A binder for this site on lysozyme has to cover a mostly helical surface where small and hydrophobic side chains lie among charged ones. The chemical problem is to bury the nonpolar parts without stranding a charge away from water or a partner. All structures here were modeled, so every effect on binding is a prediction, not a measurement.

Target sequence: MADAGMDVLRLAGEVLRDTDDAAAAAHRFEALASWVFNLGATNLSSSTMLKRIKEKRWEDAAREMLRWDKATVDGVKKTLPGLTKRRQSEAHYFLTGEVVIF

Starting binder, a 92-residue miniprotein: SEEEEMNKPLSEKQKKKMVAVLNATIKRLKKQLKEEGSKKIAYELRAAEAILKLVEKGGTIREVIDLALKFKKRSKYKGFHLYYTVLFVLSP

Folding the sequences together gives this model.
Amino acid sequence: MADAGMDVLRLAGEVLRDTDDAAAAAHRFEALASWVFNLGATNLSSSTMLKRIKEKRWEDAAREMLRWDKATVDGVKKTLPGLTKRRQSEAHYFLTGEVVIF
Amino acid sequence: SEEEEMNKPLSEKQKKKMVAVLNATIKRLKKQLKEEGSKKIAYELRAAEAILKLVEKGGTIREVIDLALKFKKRSKYKGFHLYYTVLFVLSP
């Protein structure tokens, strides 16, 4: 069982640290750690989101984060409002370093 | 050597980065604590404040990492990420 923070360091740490803006690097890291804690490292490692992160296309990466707001309920994959709100807060923090509860 | 480097204070560059990051993290945790009010968030805030204090008084790289790890190991809560934030900032 891997820690989400360690998974983010392994998968994206180098590209996230490759910046002069240490505060931005850190809030991107923290948002990803929150996302991976909820959704798992396998989902990050195979995601379009990670591809955009590696390209440093931050707004595109945040849009990809938002797509992960579904769960299987009674055999049906559904968008859950609570997951949508969590992804929105995570994506906003990723981009801005500001906490907004949606 | 790497062992000897661990026993030195953070460089000026490292200290500036760590202080900026920890202040931002503390600001985030204070807002989350106000809005969500959780024991996990309160614990993380105490950890971030303790680590910042150690950094500001000239703690060594080893002392800072060890303090962050101590909080992680003693945590009753899953998803304690602060230790990895500290490692992230200190990595080359």

The first variant was R28H, in binder helix 2. The arginine formed a salt bridge with target E30, hydrogen-bonded to target Y93 and lay against Y93 and V99. The variant was predicted to bind much more weakly, and no reliable pose emerged. Histidine is shorter and mostly neutral, so it probably could not replace arginine's reach and charge.

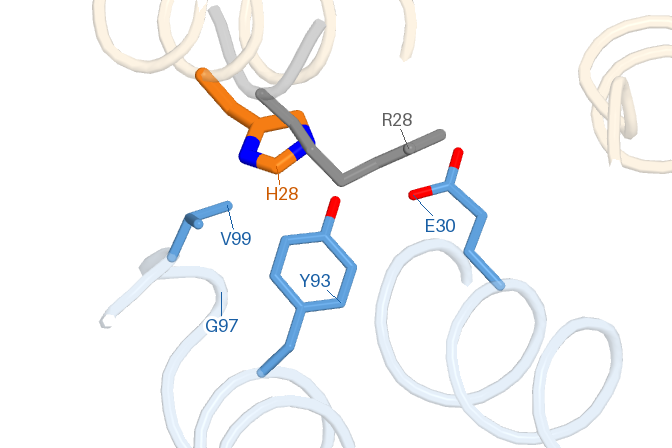
R28H near target E30, Y93 and V99, with the old side chain gray, the new one orange and target residues blue. Dashes in these pictures mark polar contacts in a single prediction; the discussion ignores those that don't recur across predictions.

F88L changed a helix 5 phenylalanine that contacted target L9, L16, R17, A25, A26 and F29. This mutation was expected to enhance affinity greatly, and it became the current lead. Leucine gave up L16 and A26, but the backbone at binder positions 87 and 88 now hydrogen-bonded to target R17, and binder T85 reached target F29. The smaller side chain may have let the helix settle more favorably.

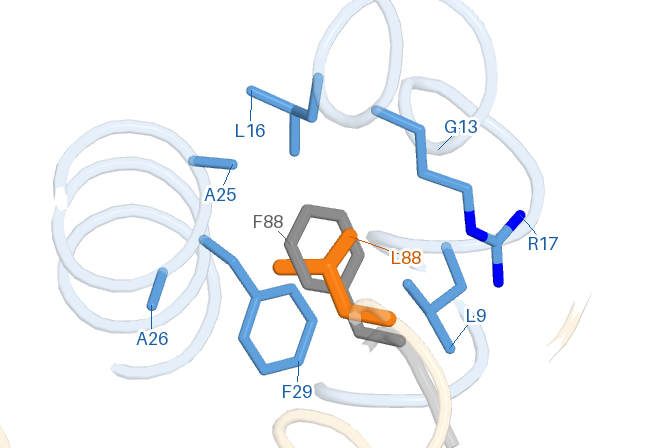
F88L among target L9, L16, R17, A25, A26 and F29.

Next came E36L/K72H/L87Y/L88M. Binder E36 in helix 2 grazed target I101, K72 in helix 4 paired with target D3, and L87 and L88 made the contacts just described. Much weaker binding was predicted. L36 and H72 had no stable partners, Y87 rested on target L9, and M88 kept leucine's packing. The D3 salt bridge and both backbone bonds to R17 were gone, though no single mutation could be blamed from this variant.

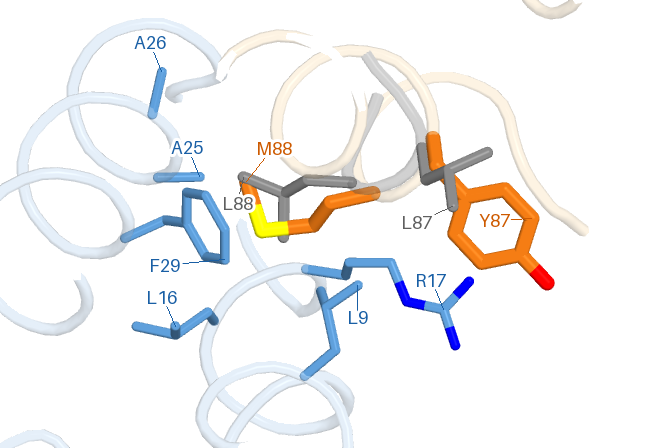
L87Y/L88M near target L9, R17, A25 and F29.

T25K replaced a helix 2 threonine that hydrogen-bonded to target E30. Predicted affinity was essentially unchanged, so the mutation was not kept. Lysine formed a salt bridge with E30 while binder R28 lost its own, suggesting a trade of partners. Binder F80 gained contacts with target F29, E30 and A33, but binder K31 left target V99.

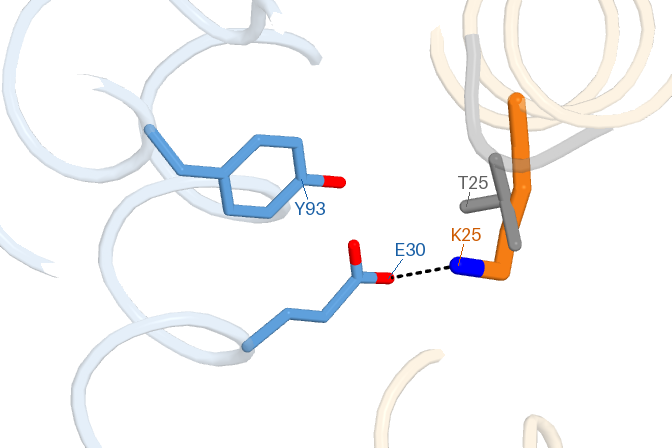
T25K beside target E30 and Y93.

In E35A/E36D/K78N/G79R, the two helix 2 glutamates had touched target I101, E36 only lightly. Loop residue K78 had lain against target F37, which G79 brushed. The variant was expected to bind about as tightly as the current lead, which stayed in place. The mutated positions lost I101, N78 only skimmed F37, and R79 sat near the like charge of target R86. Either these contacts mattered little, or new packing by binder T85, L87 and L88 compensated.

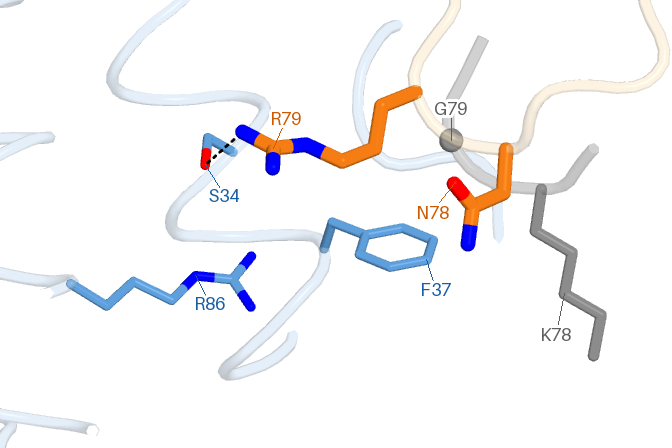
K78N/G79R near target S34, F37 and R86.

K27Q/Y84L/L88Q/P92E involved helix 2's K27, which paired with target E98, the buried L88, and loop residue P92, which grazed target R17. It also changed Y84 in helix 5, which hydrogen-bonded to target D3 and covered D3, G5, M6, L9 and F29. The set was expected to reduce affinity sharply, and its pose was uncertain. Losing the tyrosine and putting a polar amide in a hydrophobic patch were both plausible causes.

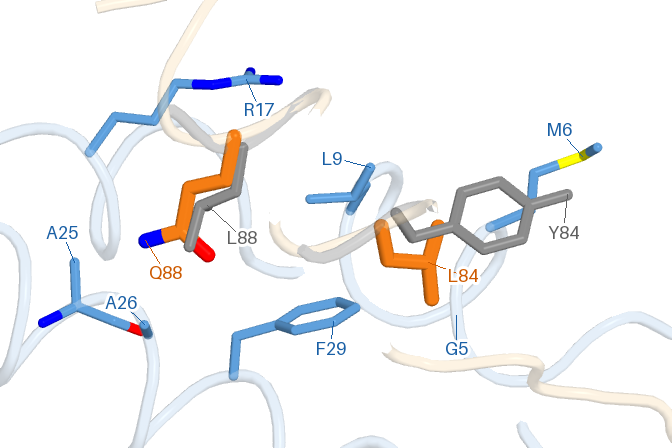
Y84L/L88Q overlaid on the current lead's pose, near target M6, L9, R17 and F29.

L88M was then tried alone, replacing the leucine that sat against target L9, R17, A25 and F29. It was predicted to bind more weakly. Methionine touched the same residues, but the backbone bonds from binder positions 87 and 88 to R17 disappeared. Since phenylalanine had lacked them too, leucine's compact, branched shape may have positioned the helix better than either.

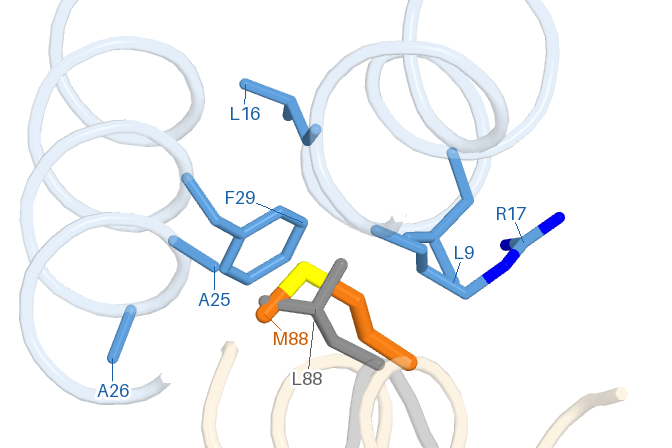
L88M among target L9, R17, A25 and F29.

K17H/G79Y/Y84M/S91Q altered helix 2's contact with target A22, the loop glycine beside target F37, the tyrosine over target D3 and F29, and a loop serine whose backbone bonded to target R17. This variant was predicted to bind far more weakly, with no trustworthy placement on the target. Methionine lacks tyrosine's ring and hydroxyl, but the other mutations could also have contributed.

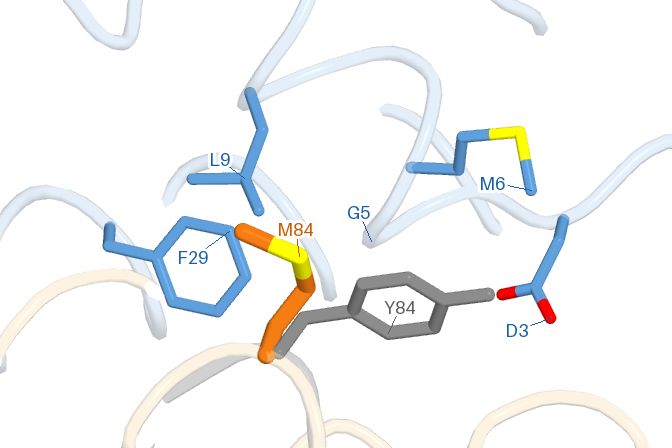
Y84M overlaid on the current lead's pose, near target D3, G5, M6, L9 and F29.

Y84W exchanged one aromatic for another at the position covering target D3, G5, M6, L9 and F29. A large reduction in affinity was expected. Yet tryptophan kept those partners, including the hydrogen bond to D3, and only binder L87's backbone bond to target R17 was lost. The contacts hardly explained so large an effect, although the bigger ring may have fitted less comfortably.

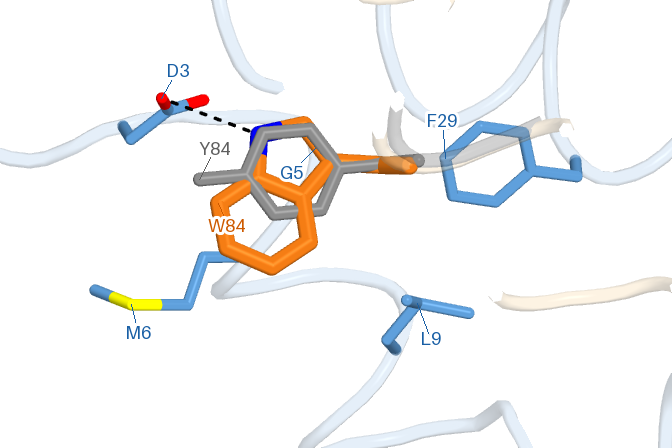
Y84W against target D3, G5, M6, L9 and F29.

V21L/R28E/H81L/S91V changed the helix 2 valine on target A22 and A26, the arginine paired with target E30, the loop histidine on target A33 and F37, and the serine at target R17. The prediction was for much weaker binding, and the model could not settle on a pose. A glutamate facing E30 would be repelled, making R28E a likely contributor, though it was not isolated.

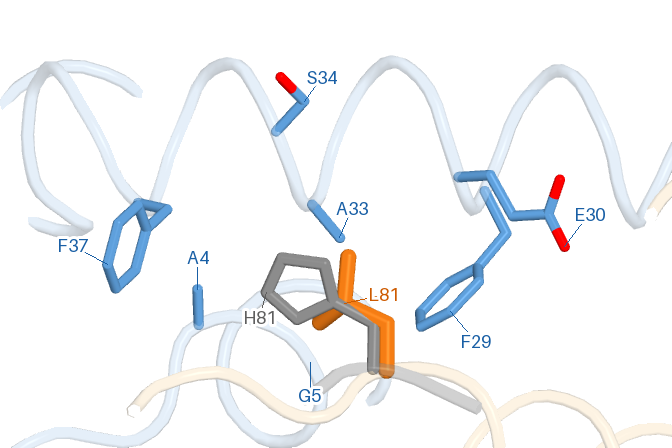
H81L overlaid on the current lead's pose, near target A33, S34 and F37.

L87Y, on its own, replaced the helix 5 leucine whose backbone bonded to target R17. It was expected to reduce affinity substantially. Tyrosine only brushed target L9, and both positions 87 and 88 lost their R17 bonds. Binder E35 and H81 also left target I101 and F37, respectively, so the ring may have shifted the binder. This mutation could account for much of the loss in E36L/K72H/L87Y/L88M.

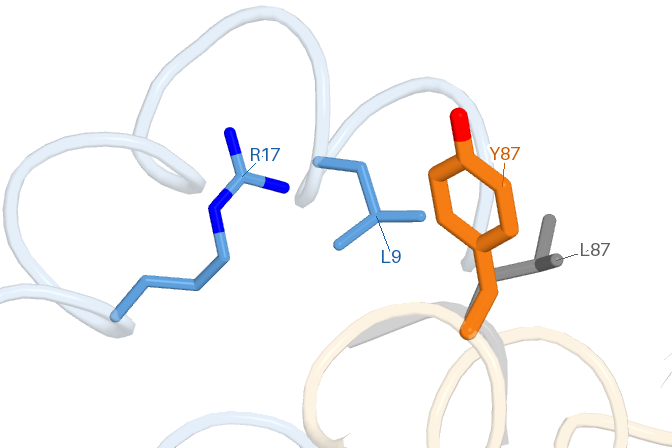
L87Y beside target L9 and R17.

R28D put a short acid in place of the arginine that engaged target E30, Y93 and V99. The variant was predicted to bind far more weakly and had no dependable pose. Together with R28H, this suggested a need for a long, positive side chain, with aspartate probably adding repulsion from E30.

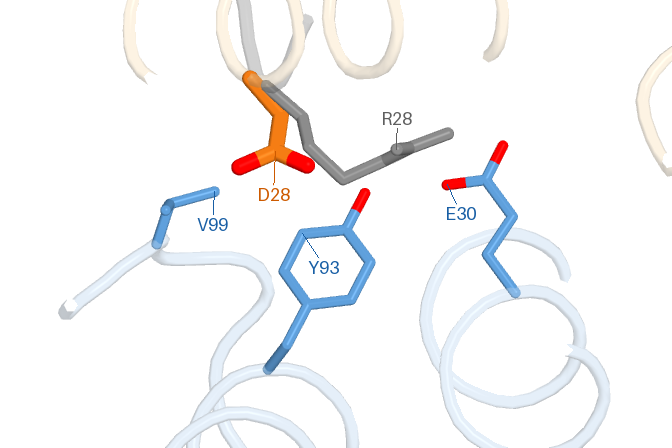
R28D overlaid on the current lead's pose, near target E30, Y93 and V99.

A24N/Y84V/L87K/L88K changed a helix 2 alanine that skimmed target Y93, along with the helix 5 residues contacting target L9, R17 and F29. Predicted binding was much weaker, and the complex could not be modeled with confidence. Valine would cover less than tyrosine, while the lysines would bring positive charge near R17 and the hydrophobic patch. Their separate effects were unknown.

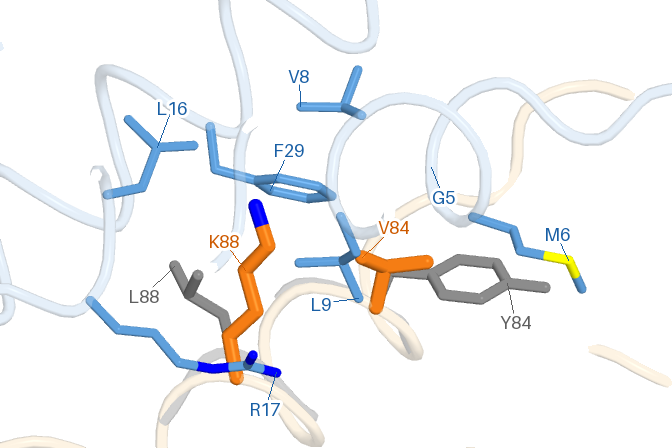
Y84V/L88K overlaid on the current lead's pose, near target M6, L9, R17 and F29.

K17W/R28G/H81V/Y84T replaced the binder side chains that met target A22, E30, F37 and D3, respectively. These mutations were expected to reduce affinity steeply, and no convincing pose was found. Glycine removed the arginine's side chain and threonine removed the tyrosine's ring, probably weakening both contact regions at once.

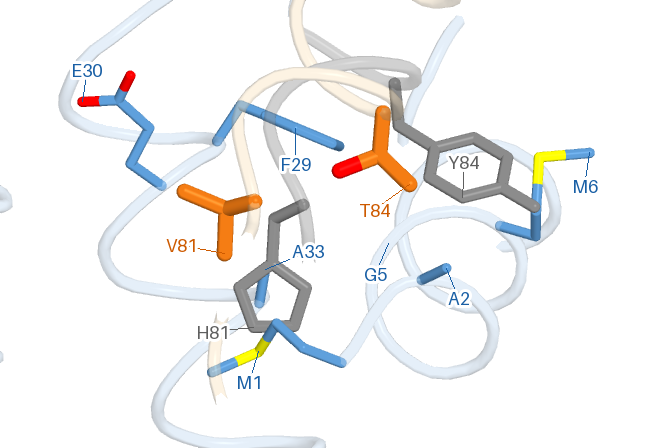
H81V/Y84T near target G5, M6, F29 and A33.

Q32H/E35D/Y84W/L88E combined changes at helix 2's contacts with target V99 (a light one) and I101 with changes to the helix 5 pair on target L9 and F29. It was predicted to bind much more weakly, with its placement unresolved. Y84W had been costly alone, and burying glutamate at position 88 probably added a penalty.

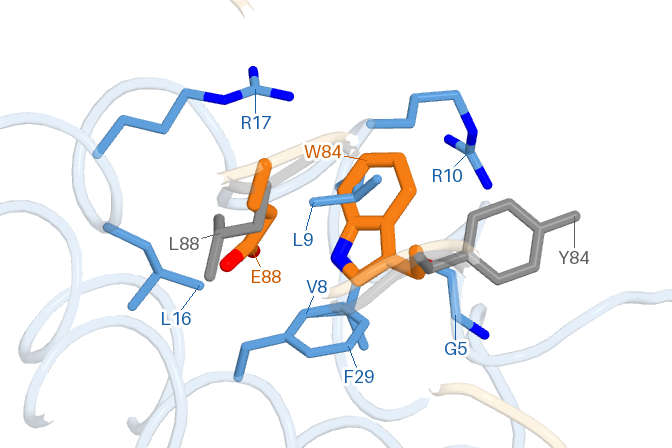
Y84W/L88E overlaid on the current lead's pose, near target L9, L16, R17 and F29.

T25K/F80I/H81F/S91A changed the threonine bonded to target E30 and three loop residues. F80 had no stable partner, H81 lay on target A33 and F37, and S91's backbone bonded to target R17. This variant was predicted to bind more tightly and became the current lead. K25 paired with E30, this time alongside binder R28, and F81 covered target A33, S34 and F37. I80 made no lasting contact, and A91 only grazed R17. Binder T85, L87 and L88 gained packing on target A26, L9 and G13, respectively, while contacts from binder K31 and E35 were lost. Since T25K alone had been neutral, the more hydrophobic ring at position 81 was an appealing explanation, but no variant isolated it.

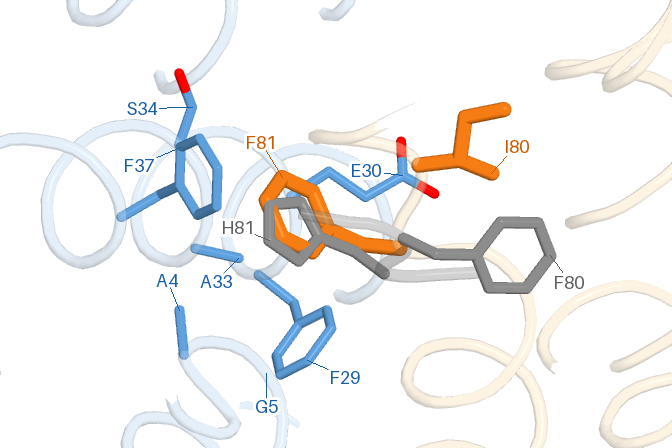
F80I/H81F near target F29, A33, S34 and F37.

That variant was the best overall, carrying T25K/F80I/H81F/F88L/S91A relative to the start. It had a confidently modeled interface and was predicted to bind much more tightly than the starting binder.

Final sequence: SEEEEMNKPLSEKQKKKMVAVLNAKIKRLKKQLKEEGSKKIAYELRAAEAILKLVEKGGTIREVIDLALKFKKRSKYKGIFLYYTVLLVLAP

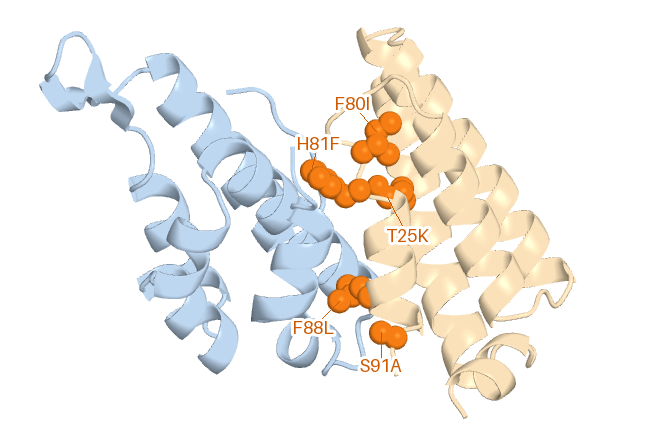
The final complex, with the target pale blue, the binder pale orange and side chains that differ from the start as orange spheres.

For this target, the predictions favored an interface carried by binder helices 2 and 5. Position 28 wanted arginine, reaching target E30, Y93 and V99. Position 84 wanted tyrosine, bonding to target D3 and covering G5, M6, L9 and F29. Position 88 preferred leucine to phenylalanine or methionine, with its side chain on the target's L9/A25/F29 patch and its backbone bonded to R17, and position 87 preferred leucine to tyrosine. Phenylalanine at 81, against target A33 and F37, and lysine at 25, near target E30, were favored only as part of a combination. Binder positions 35, 36, 78 and 79 appeared more tolerant.

The predictions argued against short or acidic residues at 28, tryptophan at 84 and tyrosine at 87. Nonaromatic residues at 84 and polar or charged ones at 88 also looked risky, though they were only tried alongside other mutations.